Q: The target is the scavenger mRNA decapping enzyme from Bdellovibrionota.

Target sequence: MEDCLFCKIHKGEIPSTRVYEDENVIAFRDLYPQAKEHILFIHKRHTKNVNELVATDPSELSDVFLAIKKYTEDSKLTETGFRVVTNFGPDGGQTVFHTHFHLLGGQKLKGFGA

Starting minibinder: SKKEERELYTRIFQLIQALSSARFRLNEFGRPEAEKYYDKAMEIAEQLQKALTEGASEEEVKKLEELEKEGEELYKEYKEIEKELEEEEKKNQ

Co-folded model of the target and the binder:
């Protein structure tokens, strides 16, 4: 699955508003945000979902959350709070099968319901 | 051309995000039509993945453009519902 949408964003073949990058992880803005801050974090290595990510190399989950930590500290989302969501499969609402994590914040967030 | 292909994929990606966002919002308000937005987003995503994997044949481009039209019509429908949802939020302040 090296040619998915998020792989193409990682490679620069599809444009995005990139807000974070390190050797393992990139993050970019969701174009239809659900909160004032809505950022998608992905590992550069393609896996289909979070279970595949952790089964293949659990340290890559740490890569993603270290990136989230740095971004939220730099953007000061740590002062007000944020939510991290990853969806698995259709009941979870997953539409792109490259493991990704939604960072939501910058405002009071509504309860779970989707 | 490669430029046209990139532009199509960009539009399709944006549409998938729009439909996914619409599904999320409808679910926040308990609207049962949320599932048709997920279904359309998934259908478009699956067709795009096929085109990315197998190459963008003339037939696959036509299918993507057809799905794009369908998705855009569904999103227009959502924008009308979104106005109702925004009014509901204002009343609940």
């Amino acid at each position: 699955m090296e040619d998915c949408l998020f792989c193409k964003i990682h490679k620069g073949e599809i444009p995005s508003t990139r807000v974070y990058e390190d050797e393992n992880v990139i993050a970019f803005r969701d174009l239809y945000p659900q909160a004032k801050e809505h950022i998608l974090f992905i590992h550069k290595r393609h896996t289909k979902n979070v279970n595949e990510l952790v089964a293949t190399d659990p340290s890559e989950l740490s890569d993603v959350f270290l990136a989230i930590k740095k971004y939220t500290e730099d953007s000061k989302l740590t002062e007000t709070g944020f939510r991290v969501v990853t969806n698995f499969g259709p009941d979870g609402g997953q539409t792109v099968f490259h493991t990704h994590f939604h960072l939501l914040g910058g405002q009071k967030l509504k309860g779970f319901g989707a | 051309s490669k430029k046209e292909e990139r532009e199509l994929y960009t539009r399709i990606f944006q549409l998938i995000q729009a439909l996914s966002s619409a599904r999320f919002r409808l679910n926040e308000f308990g609207r049962p039509e949320a599932e048709k937005y997920y279904d359309k987003a998934m259908e478009i995503a699956e067709q795009l993945q096929k085109a990315l994997t197998e190459g963008a044949s003339e037939e696959e481009v036509k299918k993507l453009e057809e799905l794009e039209k369908e998705g855009e019509e569904l999103y227009k429908e959502y924008k009308e519902i979104e106005k109702e949802l925004e009014e509901e939020e204002k009343k609940n302040q």

A: All structures and binding effects here are model predictions, so experiments might show something different.

Q: Binder F24 rests against target Q34, and binder L52 against target D3, C4 and K8. F24W with L52F: keep or toss, binding-wise?

A: Keep; predicted binding improves, making this variant the template for further swaps. W24 extends from target Q34 to H102 and L104, while F52 covers target C4, L5 and K8. The larger rings probably bury more surface, though either swap could be responsible.

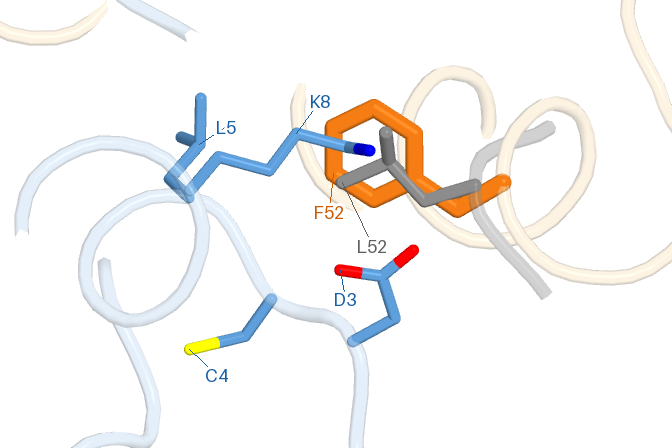
L52F beside target D3, C4, L5 and K8, with the old side chain gray, the new one orange and target residues blue. In every panel, a dashed line is a polar contact in that particular model; some don't hold up in repeat predictions, and the text doesn't count them.

Q: Binder Q14 touches target L31, and binder M42 touches target T95 and F97. Do Q14H and M42I together reduce the binder's hold?

A: No, the modelled hold becomes firmer, and both join the template. Their partners stay the same, so the contacts don't explain the gain.

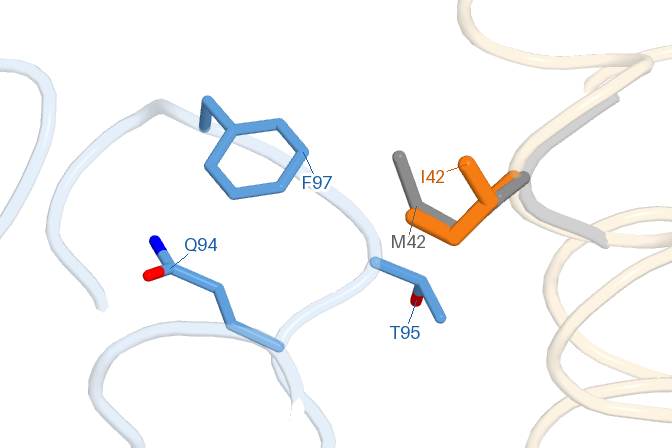
M42I beside target Q94, T95 and F97.

Q: Binder Q49 hydrogen-bonds to the backbone of target D3. Can I order Q49D without worrying about losing binding?

A: No, binding is expected to drop, so Q49 stays. Aspartate loses that bond and only grazes target M1. Its charge may also suit this acidic stretch poorly.

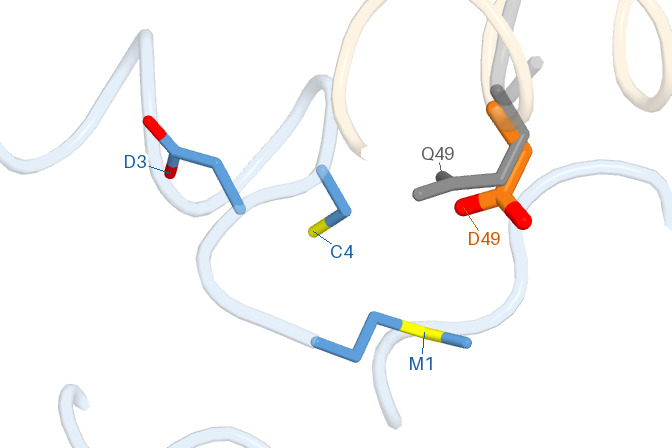
Q49D beside target M1, D3 and C4.

Q: Binder A45, on helix 2, just brushes target T95. Would A45N be a gain or a loss for binding?

A: A predicted gain, and it enters the template. Asparagine reaches far enough to hydrogen-bond with the backbone of target T95, which likely explains it.

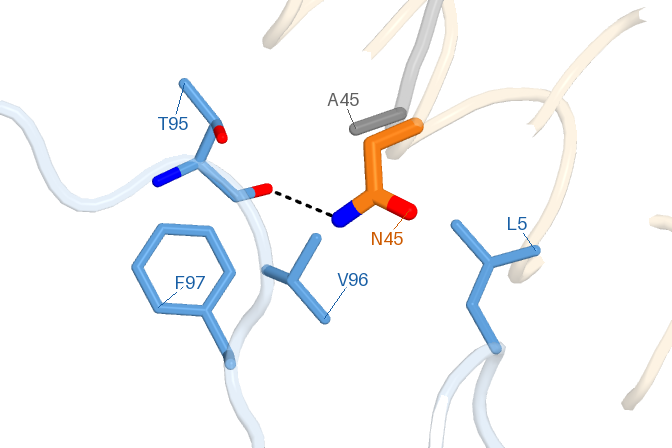
A45N beside target L5, T95, V96 and F97.

Q: Binder R6 hydrogen-bonds to the backbone of target G12, and binder H14 leans on target L31. R6H with H14V: keep or toss?

A: Toss; computed binding worsens. V14 touches target L31 and Y32, but H6 finds no lasting partner. Losing the backbone bond may outweigh the added packing.

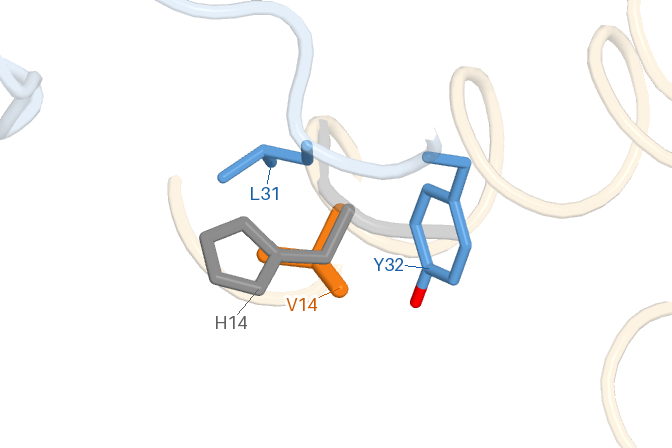
H14V beside target L31 and Y32.

Q: Binder N45 bonds to target T95's backbone. Target K110 sits near the binder's like-charged R25 and forms a salt bridge with its E89. Do R25Y, N45D and E89D loosen the hold?

A: Yes, the predicted hold is greatly reduced, and the template stands. Each new residue makes only glancing contact. Aspartate cannot donate a hydrogen bond as asparagine can, and D89 seems too short for the salt bridge, but the blame can't be apportioned.

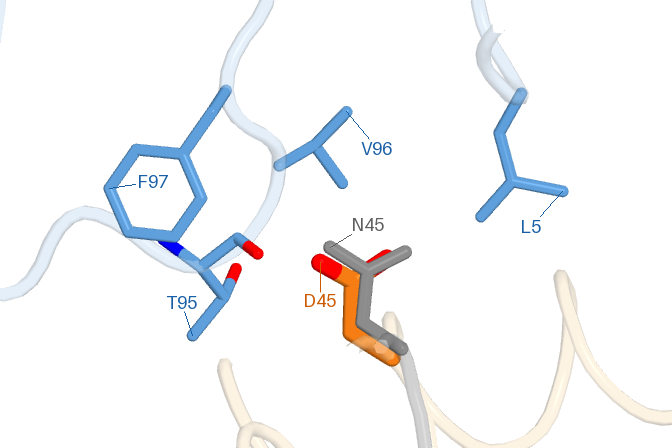
N45D beside target L5, T95, V96 and F97.

Q: Binder F13 nestles among target L5, F6, I9 and L31. Can I order F13L without losing binding?

A: No, modelled binding drops, so it stays out. Leucine touches target L5, F6 and V96, and the binder shifts, losing packing on target Y32 and a hydrogen bond to target T95. The ring probably helps seat helix 1.

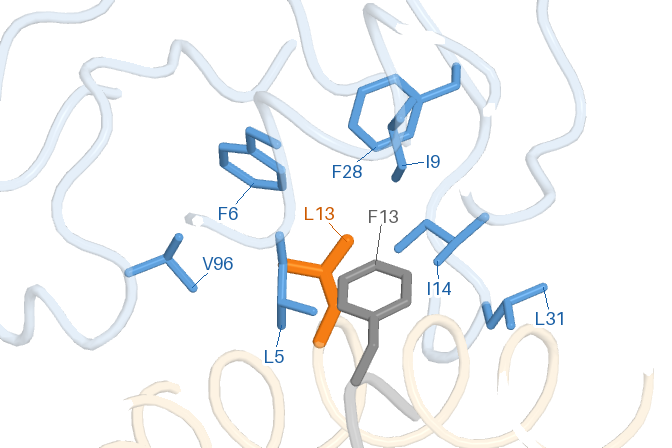
F13L beside target L5, F6, I9, L31 and V96.

Q: Binder H14 touches target L31, binder E28 forms a salt bridge with target K110, and binder A41 skims target T95. Would H14Q, E28D and A41S be a gain or a loss?

A: A predicted loss, so none is kept. Q14 and S41 retain similar contacts, but D28 loses the bridge. That may contribute, as may lost packing by binder F13 and W24.

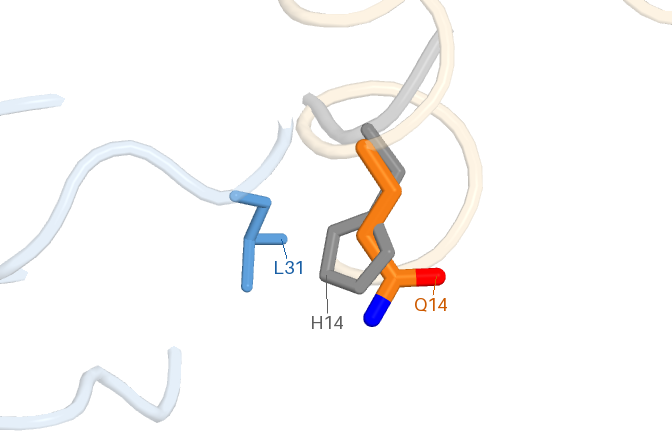
H14Q beside target L31.

Q: Binder Y75, on helix 3, grazes target Y32. Y75L: keep or toss?

A: Either. Predicted binding is about the same, and the template retains Y75. Leucine makes no lasting contact, suggesting that the original touch matters little.

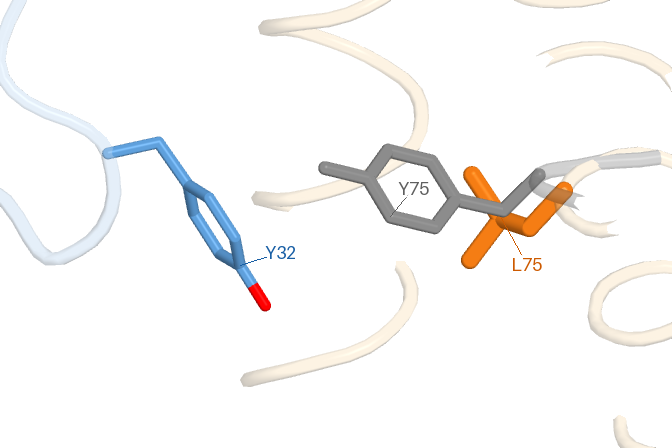
Y75L beside target Y32.

Q: Back at binder F13, against target L5, F6, I9 and L31, does F13Y weaken the hold?

A: No, the computed hold becomes firmer, and Y13 joins the template. It trades target F6 for I14 and keeps the other partners. No new hydrogen bond appears, so the ring may simply sit better.

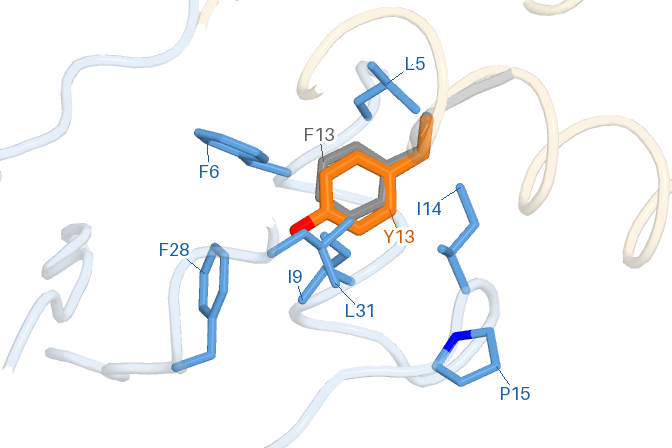
F13Y beside target L5, F6, I9, I14 and L31.

Q: Binder R6 bonds to the target backbone at G12 and touches P15; binder Q49 does likewise with target D3 and C4. Can I safely order R6Q with Q49L?

A: No, binding is predicted to fall, so neither is adopted. Q6 finds the backbone of target E13, while L49 keeps target C4 but loses the hydrogen bond. As with Q49D, that loss is a plausible cause.

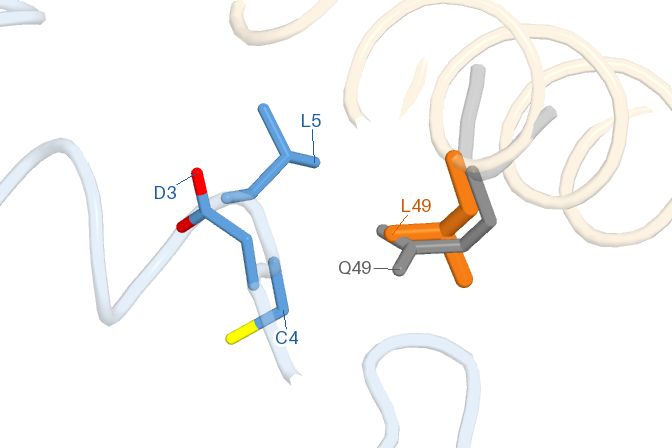
Q49L beside target D3, C4 and L5.

Q: Binder A18 lies against target Y32. Would A18I be a gain or a loss?

A: A loss in modelled binding, so alanine stays. Isoleucine still meets target Y32, but binder S21 no longer does. The extra bulk may crowd a close fit.

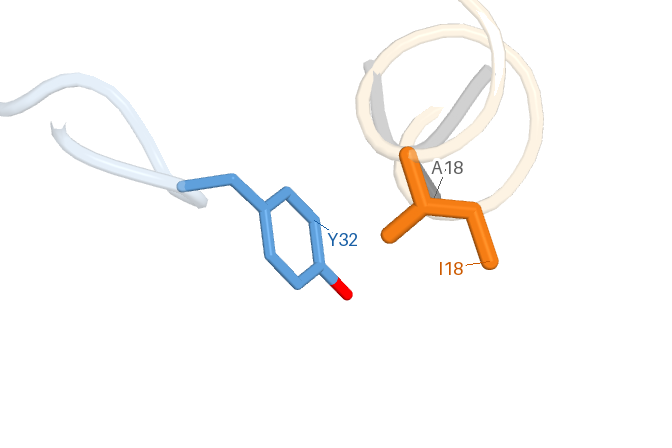
A18I beside target Y32.

Q: Binder S21 touches target Y32 and hydrogen-bonds to target Q34. S21L: keep or toss?

A: Toss; predicted binding worsens sharply. Leucine touches both residues but cannot make the bond, and is probably too large for this polar spot.

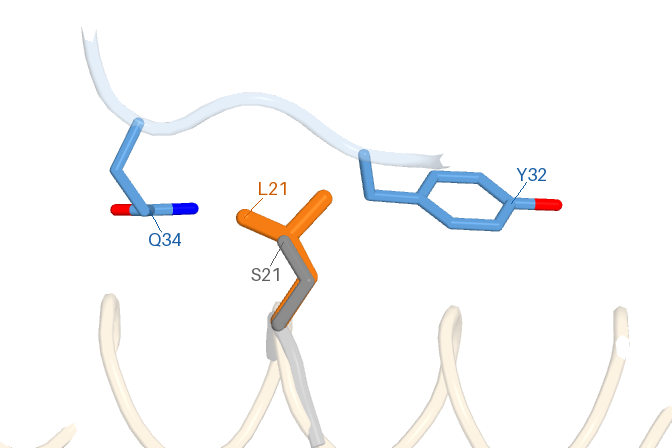
S21L beside target Y32 and Q34.

Q: Binder R6 engages target G12 and P15, binder Y9 lies on target K8 and I14, and binder Q17 on target L31 and Y32. Do R6I, Y9W and Q17M reduce the hold?

A: No, it is predicted to tighten, and all three enter the template. W9 and M17 keep the same partners, while I6 gives up the backbone bond and merely brushes target E13. Better hydrophobic packing may more than compensate, though no swap is tested alone.

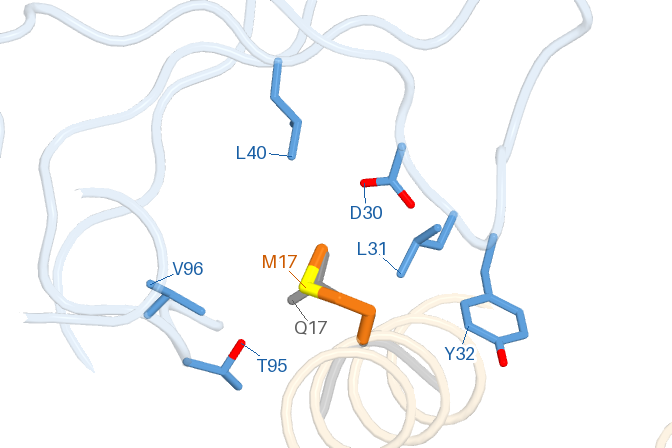
Q17M beside target L31, Y32, T95 and V96.

Q: Binder A51 has no stable contact with the target. Can I order A51L without losing binding?

A: Yes, binding is expected to hold steady, though the template keeps A51. Leucine doesn't engage the target either.

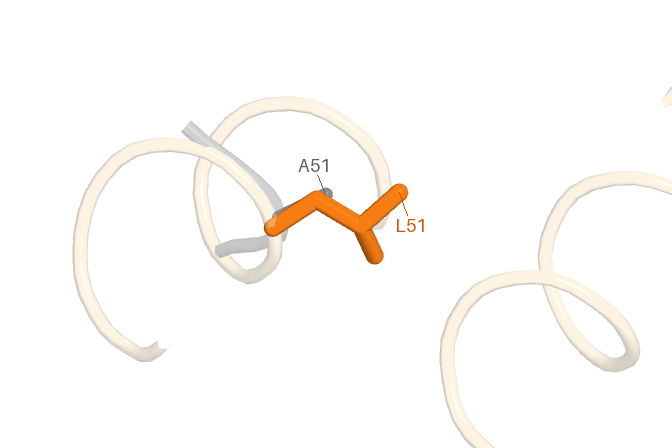
A51L, with no target residue near enough to draw.

Q: Binder T10 skims target I14 and P15, binder Q49 bonds to target D3 and touches C4, and binder F52 covers target C4 and K8. Would T10F, Q49Y and F52W be a gain or a loss?

A: A computed loss, leaving the template unchanged. F10 settles on target P15 and W52 adds target D3 and L5, but Y49 only grazes target D3. The missing backbone bond is again a suspect.

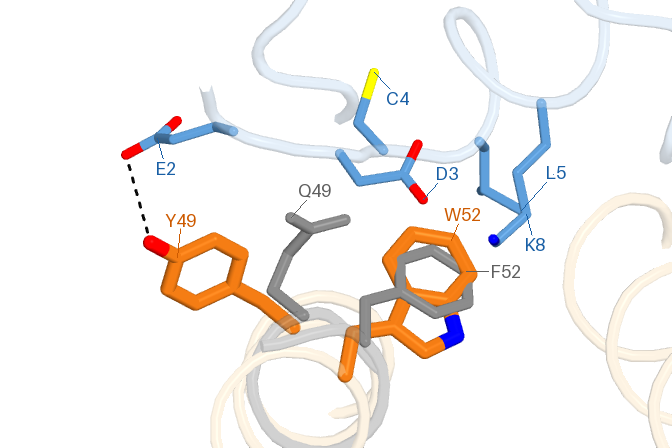
F52W and Q49Y beside target D3, C4, L5 and K8.

Q: Binder T10 lightly touches target I14 and P15, and binder A51 has no regular partner. T10Y with A51L: keep or toss?

A: Either. Modelled binding hardly changes, and the template stays. Y10 rests on target P15 and new hydrogen bonds form elsewhere, to target Y32 and Q34, while L51 remains unengaged. The contacts don't explain why no gain follows.

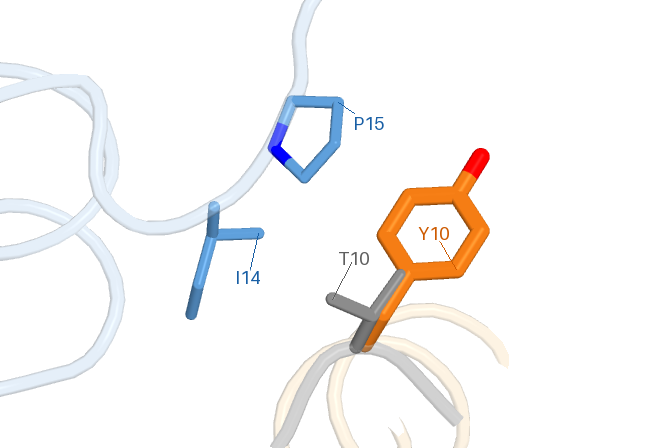
T10Y beside target I14 and P15.

Q: Binder Y13 sits among target L5, I9, I14 and L31, while binder E28 pairs with target K110 and touches A114. Do Y13W and E28S weaken the hold?

A: Yes, the predicted hold is reduced, so both stay out. W13 additionally reaches target S16 and F28, but S28 loses the salt bridge. Either that loss or an oversized ring could be responsible.

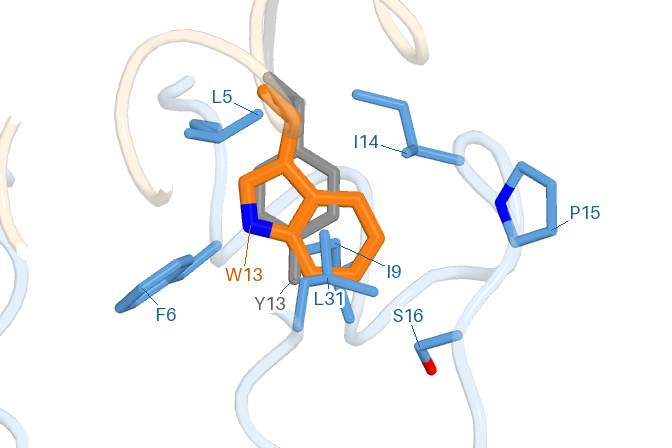
Y13W beside target L5, I9, I14, S16 and L31.

Q: Binder E46 makes no lasting target contact. Can I order E46Q without worry?

A: Yes, predicted binding holds steady, and the template keeps E46. Glutamine also finds no partner, so this charge seems unimportant to the interface.

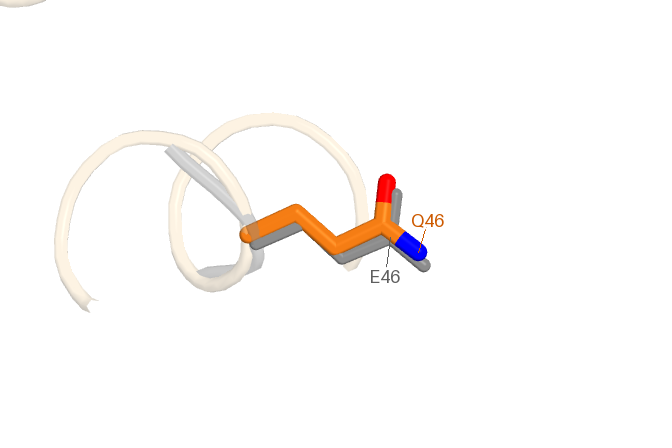
E46Q, with no target residue close enough to show.

Q: Which design comes out best overall?

A: The template carrying R6I, Y9W, F13Y, Q14H, Q17M, F24W, M42I, A45N and L52F. It is predicted to bind far better than the starting design, with a confidently modelled interface.

Its sequence: SKKEEIELWTRIYHLIMALSSARWRLNEFGRPEAEKYYDKAIEINEQLQKAFTEGASEEEVKKLEELEKEGEELYKEYKEIEKELEEEEKKNQ

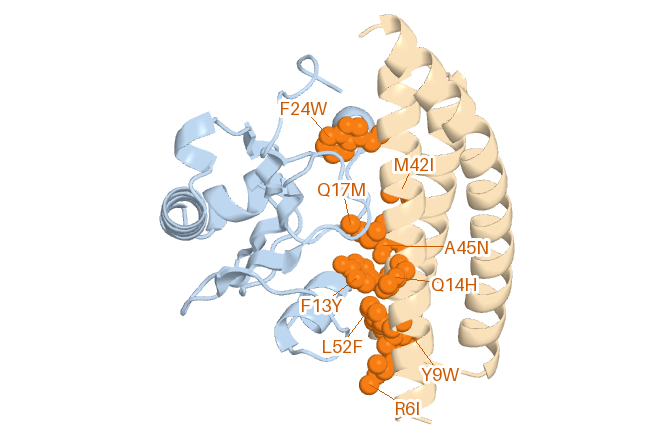
The whole final complex, with the target pale blue, the binder pale orange and side chains that differ from the start as orange spheres.

Q: What does this target want from a binder?

A: The predictions favor hydrophobic and aromatic packing along helix 1. Binder W9, Y13, H14 and M17 cover the target surface around L5, I9, I14, L31 and Y32, while binder W24 reaches target H102 and L104. At position 13, tyrosine is preferred to phenylalanine, and phenylalanine to leucine. On helix 2, binder Y38 and I42 lie against the target loop around T95, and binder L48 and F52 cover target C4, L5 and K8.

They also favor well-placed polar groups: binder S21 bonding to target Q34, and the amides of binder N45 and Q49 bonding to the target backbone at T95 and D3. Glutamates at binder positions 28 and 89 appear to have the reach to pair with target K110, though that evidence comes from combined swaps.

The changes tried at binder positions 46, 51 and 75 matter little. The predictions argue against bulky side chains at 18 and 21, where alanine and serine fit, and against giving up those amides or glutamates, even in variants that add packing elsewhere.